# Reading a minibinder interface on dihydroneopterin aldolase

Let us begin with a phenylalanine. It sat on a loop of our target, an archaeal dihydroneopterin aldolase, with a glutamate and a tyrosine close by. From there the binding site ran across strands and along a helix, and facing it was a 66-residue minibinder.

Target sequence: MAGNKITDRDNALFEAGIKLGALYHQFTGSPVNLRTASSLEQAIQESISVQPFVESISVKIDRDLLKSKLNSEFGYTELQGPMLDVKITVKYGSSRVKVAMEFDSELNYPLMKIESLE

Starting binder: MSLEEQYRITKEKAEQNFDQADEAILQIAKDPGSRGLHEKLAQLARDIDNHFQLAKLLFAMIKAQQ

Backbone model:
Amino acid sequence: MAGNKITDRDNALFEAGIKLGALYHQFTGSPVNLRTASSLEQAIQESISVQPFVESISVKIDRDLLKSKLNSEFGYTELQGPMLDVKITVKYGSSRVKVAMEFDSELNYPLMKIESLE
Amino acid sequence: MSLEEQYRITKEKAEQNFDQADEAILQIAKDPGSRGLHEKLAQLARDIDNHFQLAKLLFAMIKAQQ
Repeated sequence: MAGNKITDRDNALFEAGIKLGALYHQFTGSPVNLRTASSLEQAIQESISVQPFVESISVKIDRDLLKSKLNSEFGYTELQGPMLDVKITVKYGSSRVKVAMEFDSELNYPLMKIESLE
Repeated sequence: MSLEEQYRITKEKAEQNFDQADEAILQIAKDPGSRGLHEKLAQLARDIDNHFQLAKLLFAMIKAQQ
């Protein structure tokens, strides 16, 4: 009988990736302006925090980029990937992983990177 | 109804939907597991985008008359 090759670390990384992907697709496109950005950060953080295995999450919306994207006629914009700086810590069994999502302008892509493994 | 008035009304509808979206965001922070609140925010985001796209079209049409 072959041993189990899937580790707690593998599962922790998988969960972190799914949660960051879900966050990105659920909340990009949300209407936002400078007044409401803090509430949106909090709403995103709370929505992910209630999910299994989440130890902590930090969501920051870049206010300078947000301001530059505001529609002059309506005074709002849609939440876009380049505005998001997200860090999540997931604990699965004996493993703890920290993963970040930060938009990479050269790739034009919300790049998800492992920051630390335990 | 003139193109200018249609533009103004469309813009007003988008602004009203934005206020509703802001309220939904505040409610999500207090009840983050509510599927209904997340669905409401998603629908409001679509409605805002639709009105915004229509407003952009109306503005282009107004400019073309000039």

Every structure here was computed, and every effect on binding was judged from how a prediction rated the interface, with nothing measured.

At the outset, the binder's first helix stretched from target E73 and F74, past P31, to A43. Its second helix lay against target P31, F74 and Y76. Each variant was built on the best design so far, the incumbent, and compared with it.

## 1. P32Y

The predicted effect of P32Y was much weaker binding. In the loop between the binder's helices, P32 had rested against target E46, S47 and V50. With tyrosine there, the binder could not be placed reliably. Proline is compact and restrains the backbone, and either property may have mattered. The starting design stayed.

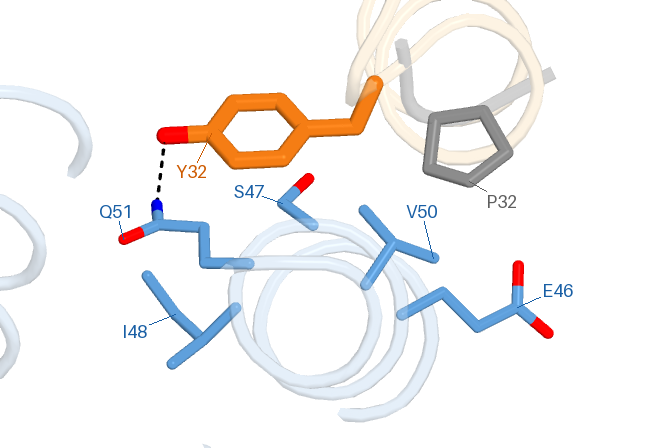
P32Y beside target E46, S47, V50 and Q51, with the old side chain gray, the new one orange and target residues blue. The close-ups each come from a single predicted structure, whose polar contacts are dashed; the description keeps to bonds found in a majority of the models.

## 2. A29I

With A29I, modelled binding moved sharply upward. On the binder's first helix, alanine had touched target Q42 and A43. Isoleucine kept both and reached S39, while binder H38 gained a hydrogen bond to target S47. The larger hydrophobic side chain probably filled space along the target helix, and this variant became the incumbent.

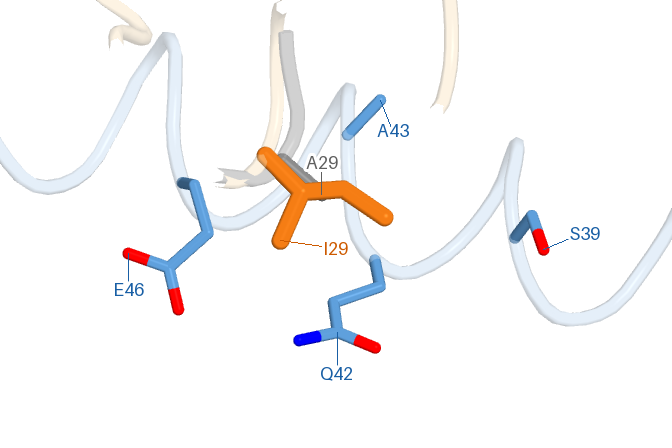
A29I with target S39, Q42, A43 and E46.

## 3. I25N

Predicted affinity after I25N was badly compromised. One turn from position 29, binder I25 had lain against target S39 and L40. Asparagine still met them and even hydrogen-bonded to S39, but binder I29 lost S39, and binder H38 lost target F27 and S47. New polar contacts, including a salt bridge from binder D19 to target R35, apparently could not replace hydrophobic packing. I25 was kept.

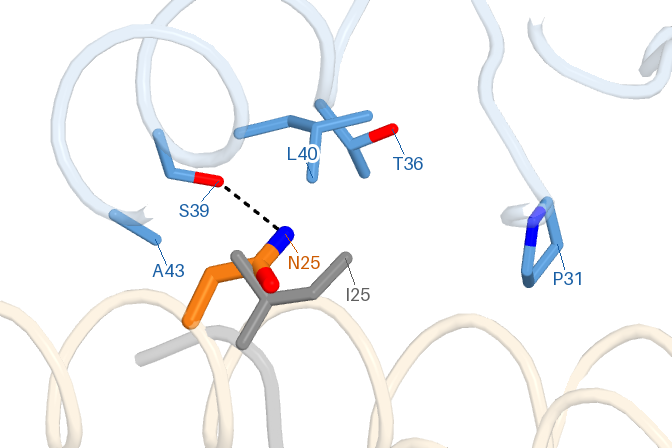
I25N among target P31, T36, S39, L40 and A43.

## 4. P32H

Set against the incumbent, the P32H variant was computed to be a far weaker binder. The loop proline had been touching target E46 and V50, and histidine left no trustworthy arrangement of the complex. Both aromatic replacements had now failed, suggesting that this turn favored proline's small, rigid ring.

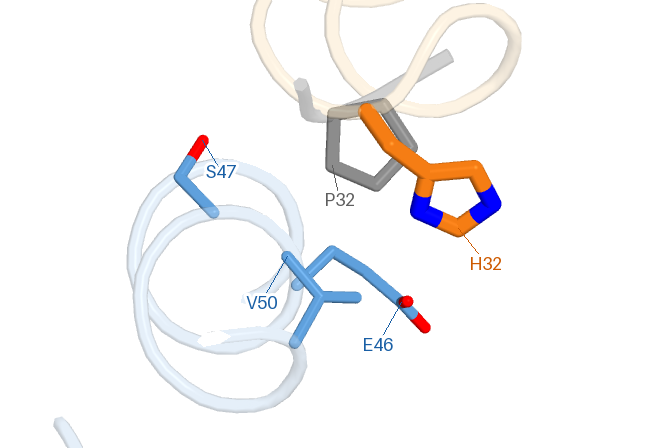
P32H near target E46, S47 and V50.

## 5. Y7A and F18S

According to the prediction, Y7A with F18S made the binder much worse at holding the target. On the first helix, Y7 had hydrogen-bonded to target E73, while F18 had nestled among target P31, V32, N33, T36 and Y76. No dependable complex emerged, and the pair was dropped. Losing the broad contact of F18 is a tempting explanation, but neither substitution was tested alone.

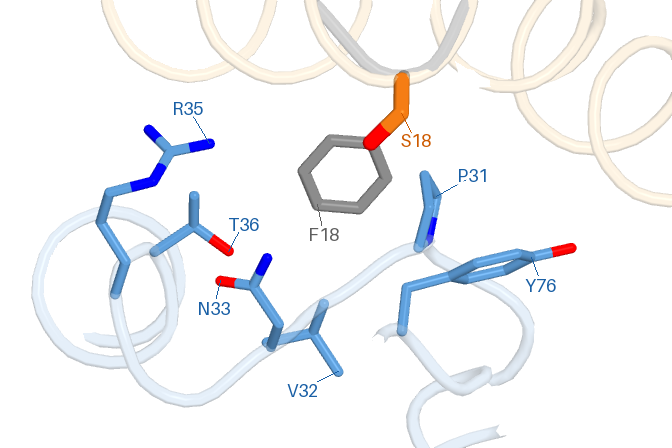
F18S, laid onto the earlier design's pose, with target P31, V32, N33, R35, T36 and Y76.

## 6. A55V

A55V gave a far worse predicted binder. A55, on the second helix, had set its methyl group against target F74, our opening phenylalanine. With valine, the binder's placement became uncertain. A branched side chain may have been awkward where the helix came so close to that ring, and valine also suits helices less well. Alanine stayed.

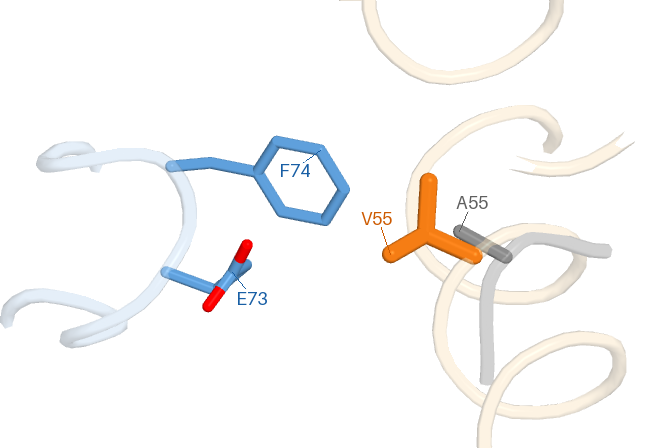
A55V, superimposed on the earlier design's pose, beside target E73 and F74.

## 7. A45L

The expected effect of A45L was a large loss of binding. A45, also on the second helix, had only grazed target G29 and P31, which might look like an invitation to add bulk. Yet leucine yielded no credible docking and was discarded. Perhaps that light contact marked a gap too narrow for it.

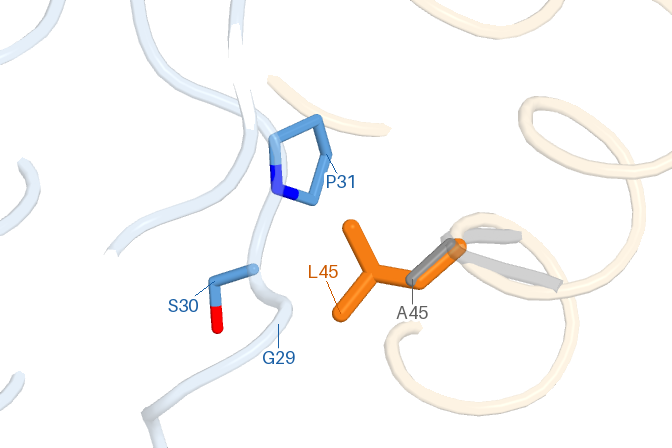
A45L, placed on the earlier design's pose, with target G29, S30 and P31.

## 8. D22N

After D22N, modelled binding moved neither up nor down. On the first helix, D22 had formed a salt bridge with target R35 and touched T36. Neutral asparagine kept only the T36 contact, while binder H38 picked up target Q26. The salt bridge therefore seemed to contribute little overall, and the incumbent stood.

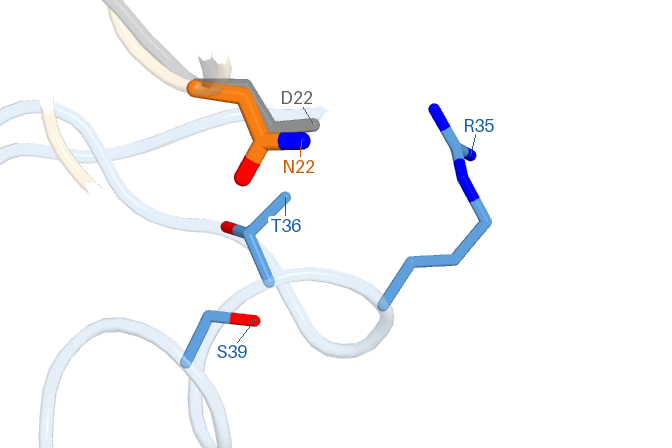
D22N facing target R35, T36 and S39.

## 9. A55I

Computed affinity for A55I was severely reduced. Where the binder's alanine had sat against target F74, isoleucine left no reliable complex to inspect. Like valine, it branches right beside the backbone, so the result supported the idea that this spot preferred something small. A55 remained.

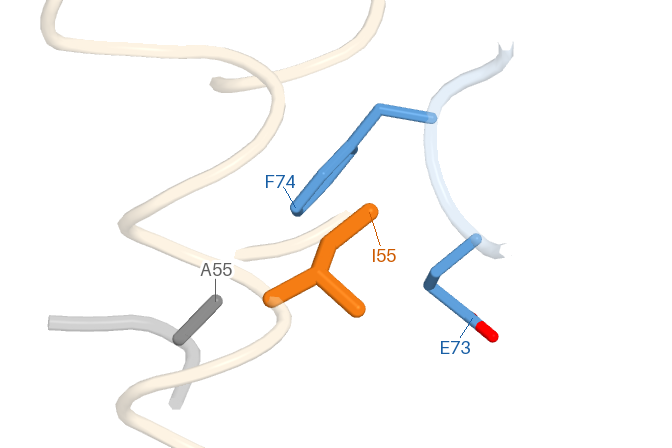
A55I, overlaid on the earlier design's pose, near target E73 and F74.

## 10. I29Q

Compared with the incumbent, the I29Q variant was predicted to bind far more weakly. Glutamine still touched target Q42 and A43, but exchanged isoleucine's packing against S39 for a hydrogen bond to that residue's backbone. As at binder position 25, a polar amide seemed a poor substitute for a hydrophobic group along this target helix. I29 was retained.

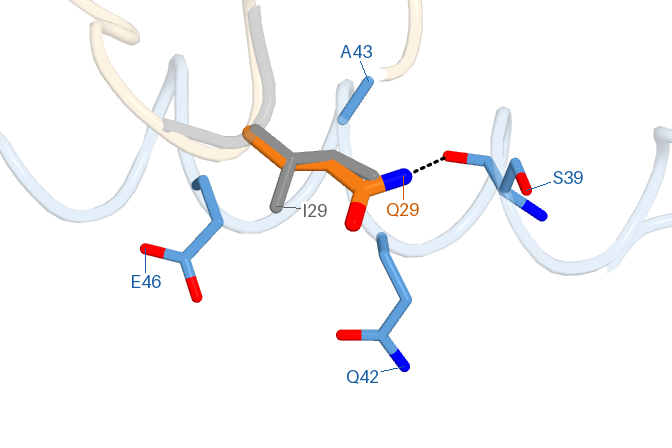
I29Q alongside target S39, Q42, A43 and E46.

## 11. K11R and D22E

In the prediction, K11R with D22E made the binder no better or worse at holding the target. Both first-helix substitutions preserved charge. R11 kept the salt bridge to target E73 and the contact with F74, adding packing and a backbone hydrogen bond at E73. E22 still paired with target R35 and touched T36. Similar chemistry apparently did a similar job, and neither was carried forward.

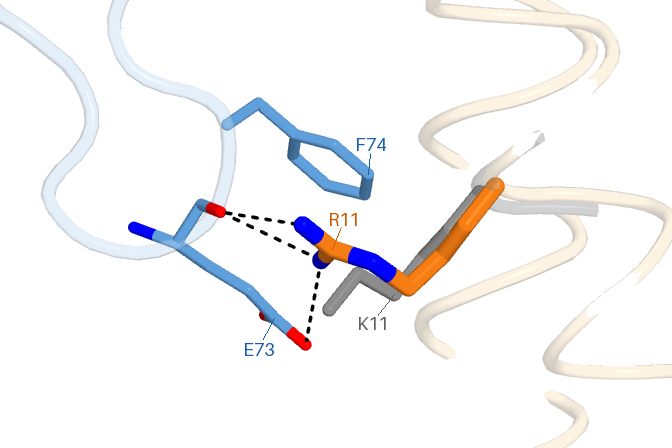
K11R next to target E73 and F74.

## 12. D49H

D49H produced a better predicted binder. On the second helix, D49 had held its negative charge close to target E78. Histidine instead hydrogen-bonded to that glutamate and leaned against it, while binder Y7 gained contact with target F74. Replacing a repulsion with a compatible partner plausibly explained the gain. H49 joined I29 in the incumbent.

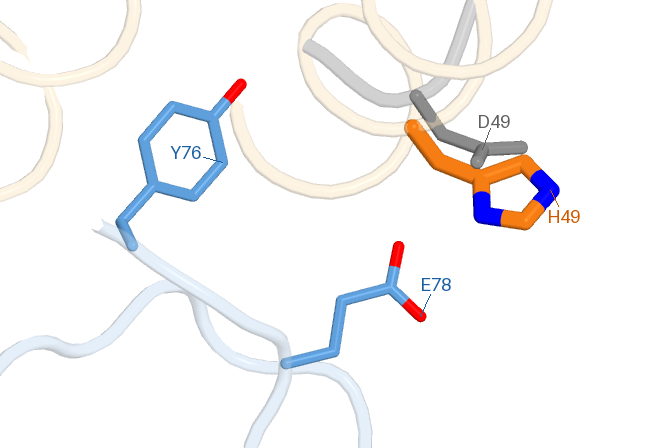
D49H with target Y76 and E78.

## 13. L41H and I48F

The computed effect of L41H with I48F was much stronger binding. On the second helix, L41 had merely brushed target S30 and P31, whereas H41 settled against S30. F48 kept isoleucine's contacts with target P31 and Y76 and extended to E78. Elsewhere, binder E15 gained packing and a hydrogen bond with target Y76, and binder Y7 packed against target E73.

The aromatic ring may have covered this patch more fully, although this variant could not divide the credit. Both substitutions entered the incumbent.

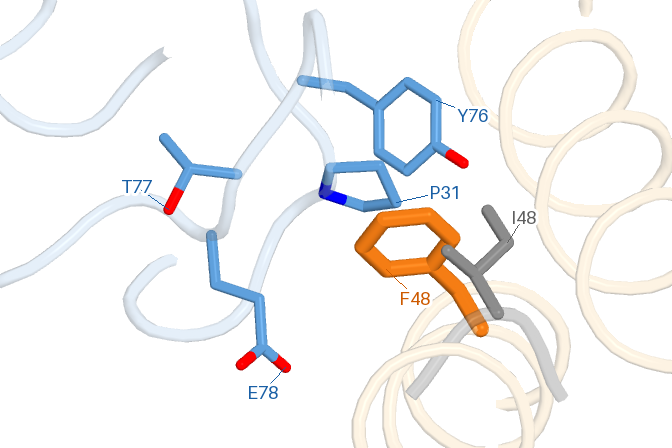
I48F among target P31, Y76, T77 and E78.

## 14. N50D

Following N50D, modelled binding stayed about level. Although this second-helix position adjoined binder H49, neither asparagine nor aspartate made a lasting contact with the target. The added charge presumably lay too far from the interface to matter, and N50 was kept.

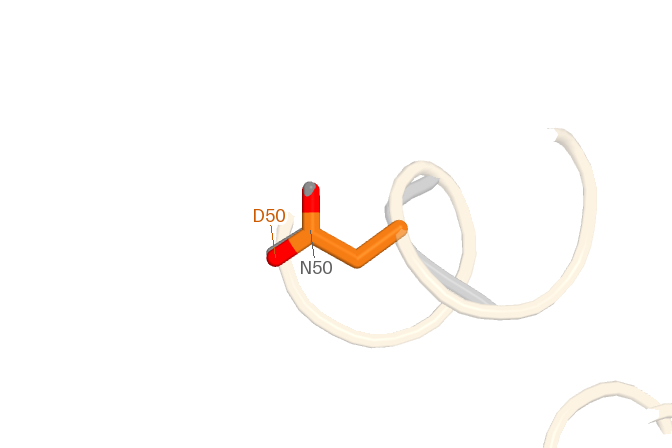
N50D, with no target residue close enough to be drawn.

## 15. F52Y

Predicted affinity for F52Y was essentially unaltered. From the second helix, either ring lay against target F74, Y76, T77 and E78. Tyrosine added a hydrogen bond to T77, while binder K11 lost touch with target F74. The shared aromatic packing seemed to matter more than the hydroxyl, and F52 stayed.

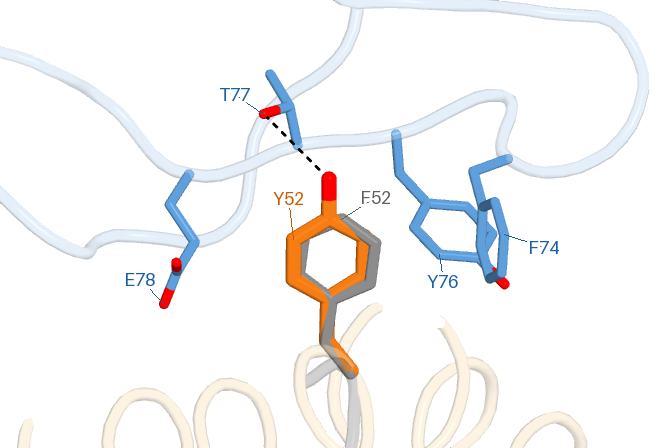
F52Y beside target F74, Y76, T77 and E78.

## 16. F48L

Against the incumbent, the F48L variant was a weaker binder in the prediction. Leucine held target P31 and Y76 but no longer reached E78. Binder Y7 lost its packing against target E73 and F74, and binder E15 its hydrogen bond to target Y76, though other contacts formed with target F74 and N71. Because H41 was unchanged, this comparison suggested that the ring at position 48 had value of its own. F48 remained.

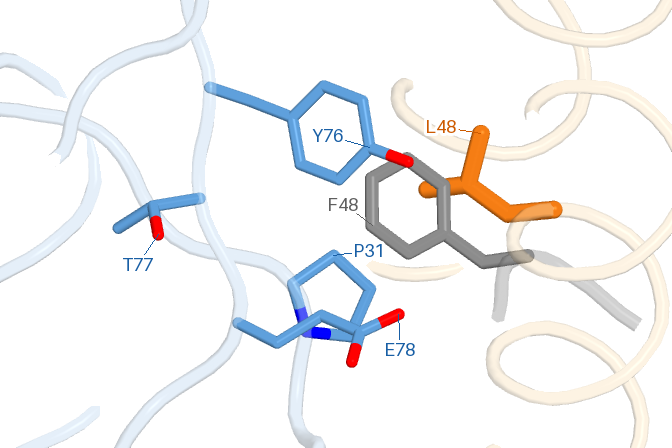
F48L with target P31, Y76, T77 and E78.

## 17. F18Y and A55I

As modelled, F18Y with A55I made the binder worse at holding the target. Y18 kept phenylalanine's contacts and added hydrogen bonds to target N33 and T36, while I55 touched target Y76 as well as F74. However, binder K11 lost target F74, H41 lost target S30, and E15 lost its hydrogen bond to target Y76.

Isoleucine could thus be accommodated here, perhaps at its neighbors' expense. Its earlier result made it the likelier culprit, but F18Y was never tried alone. Neither was adopted.

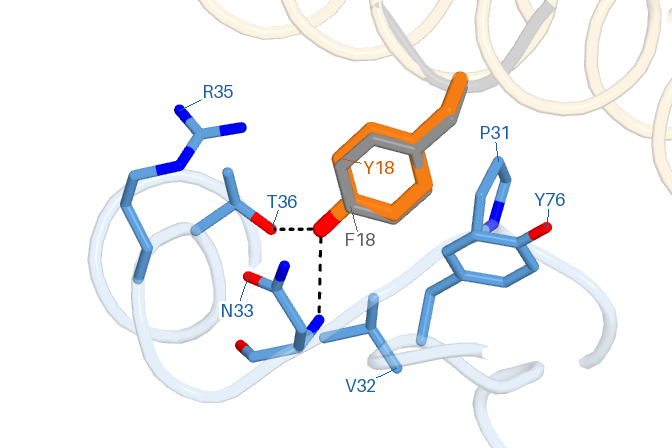
F18Y among target P31, V32, N33, R35, T36 and Y76.

## What this target asked of a binder

The best design was variant 13, carrying A29I, L41H, I48F and D49H. It was predicted to bind far better than the start, with a confidently modelled interface.

Final binder: MSLEEQYRITKEKAEQNFDQADEAILQIIKDPGSRGLHEKHAQLARDFHNHFQLAKLLFAMIKAQQ

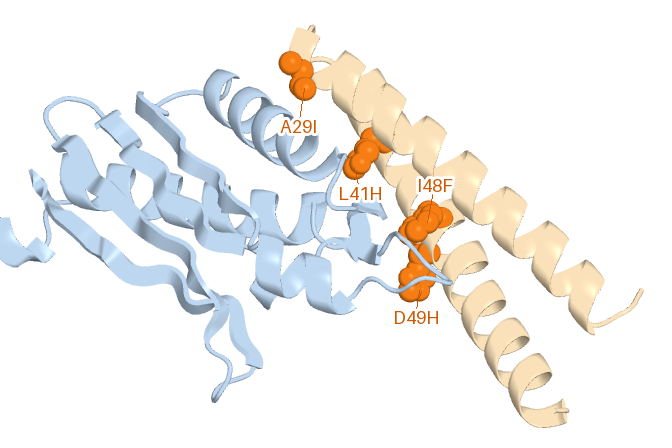
The whole final complex, with the target pale blue, the binder pale orange and side chains that differ from the start as orange spheres.

The predictions favored hydrophobic side chains at binder positions 25 and 29, both isoleucine here, against the target helix from S39 to A43, followed by proline at 32. Around target P31, F74 and Y76, they favored a design with aromatic rings at binder positions 18, 48 and 52, with the clearest evidence at 48. Opposite target E78, they preferred histidine to aspartate at 49. Binder H41 belonged to a successful pair, but its own contribution remained unknown.

They argued against polar amides at binder positions 25 and 29, aromatic replacements for the loop proline, added bulk at A45 or A55, and stripping Y7 and F18 together. Charge at 22 and 50 made little difference. Above all, an extra hydrogen bond did not guarantee stronger predicted binding, especially where hydrophobic packing was given up for it.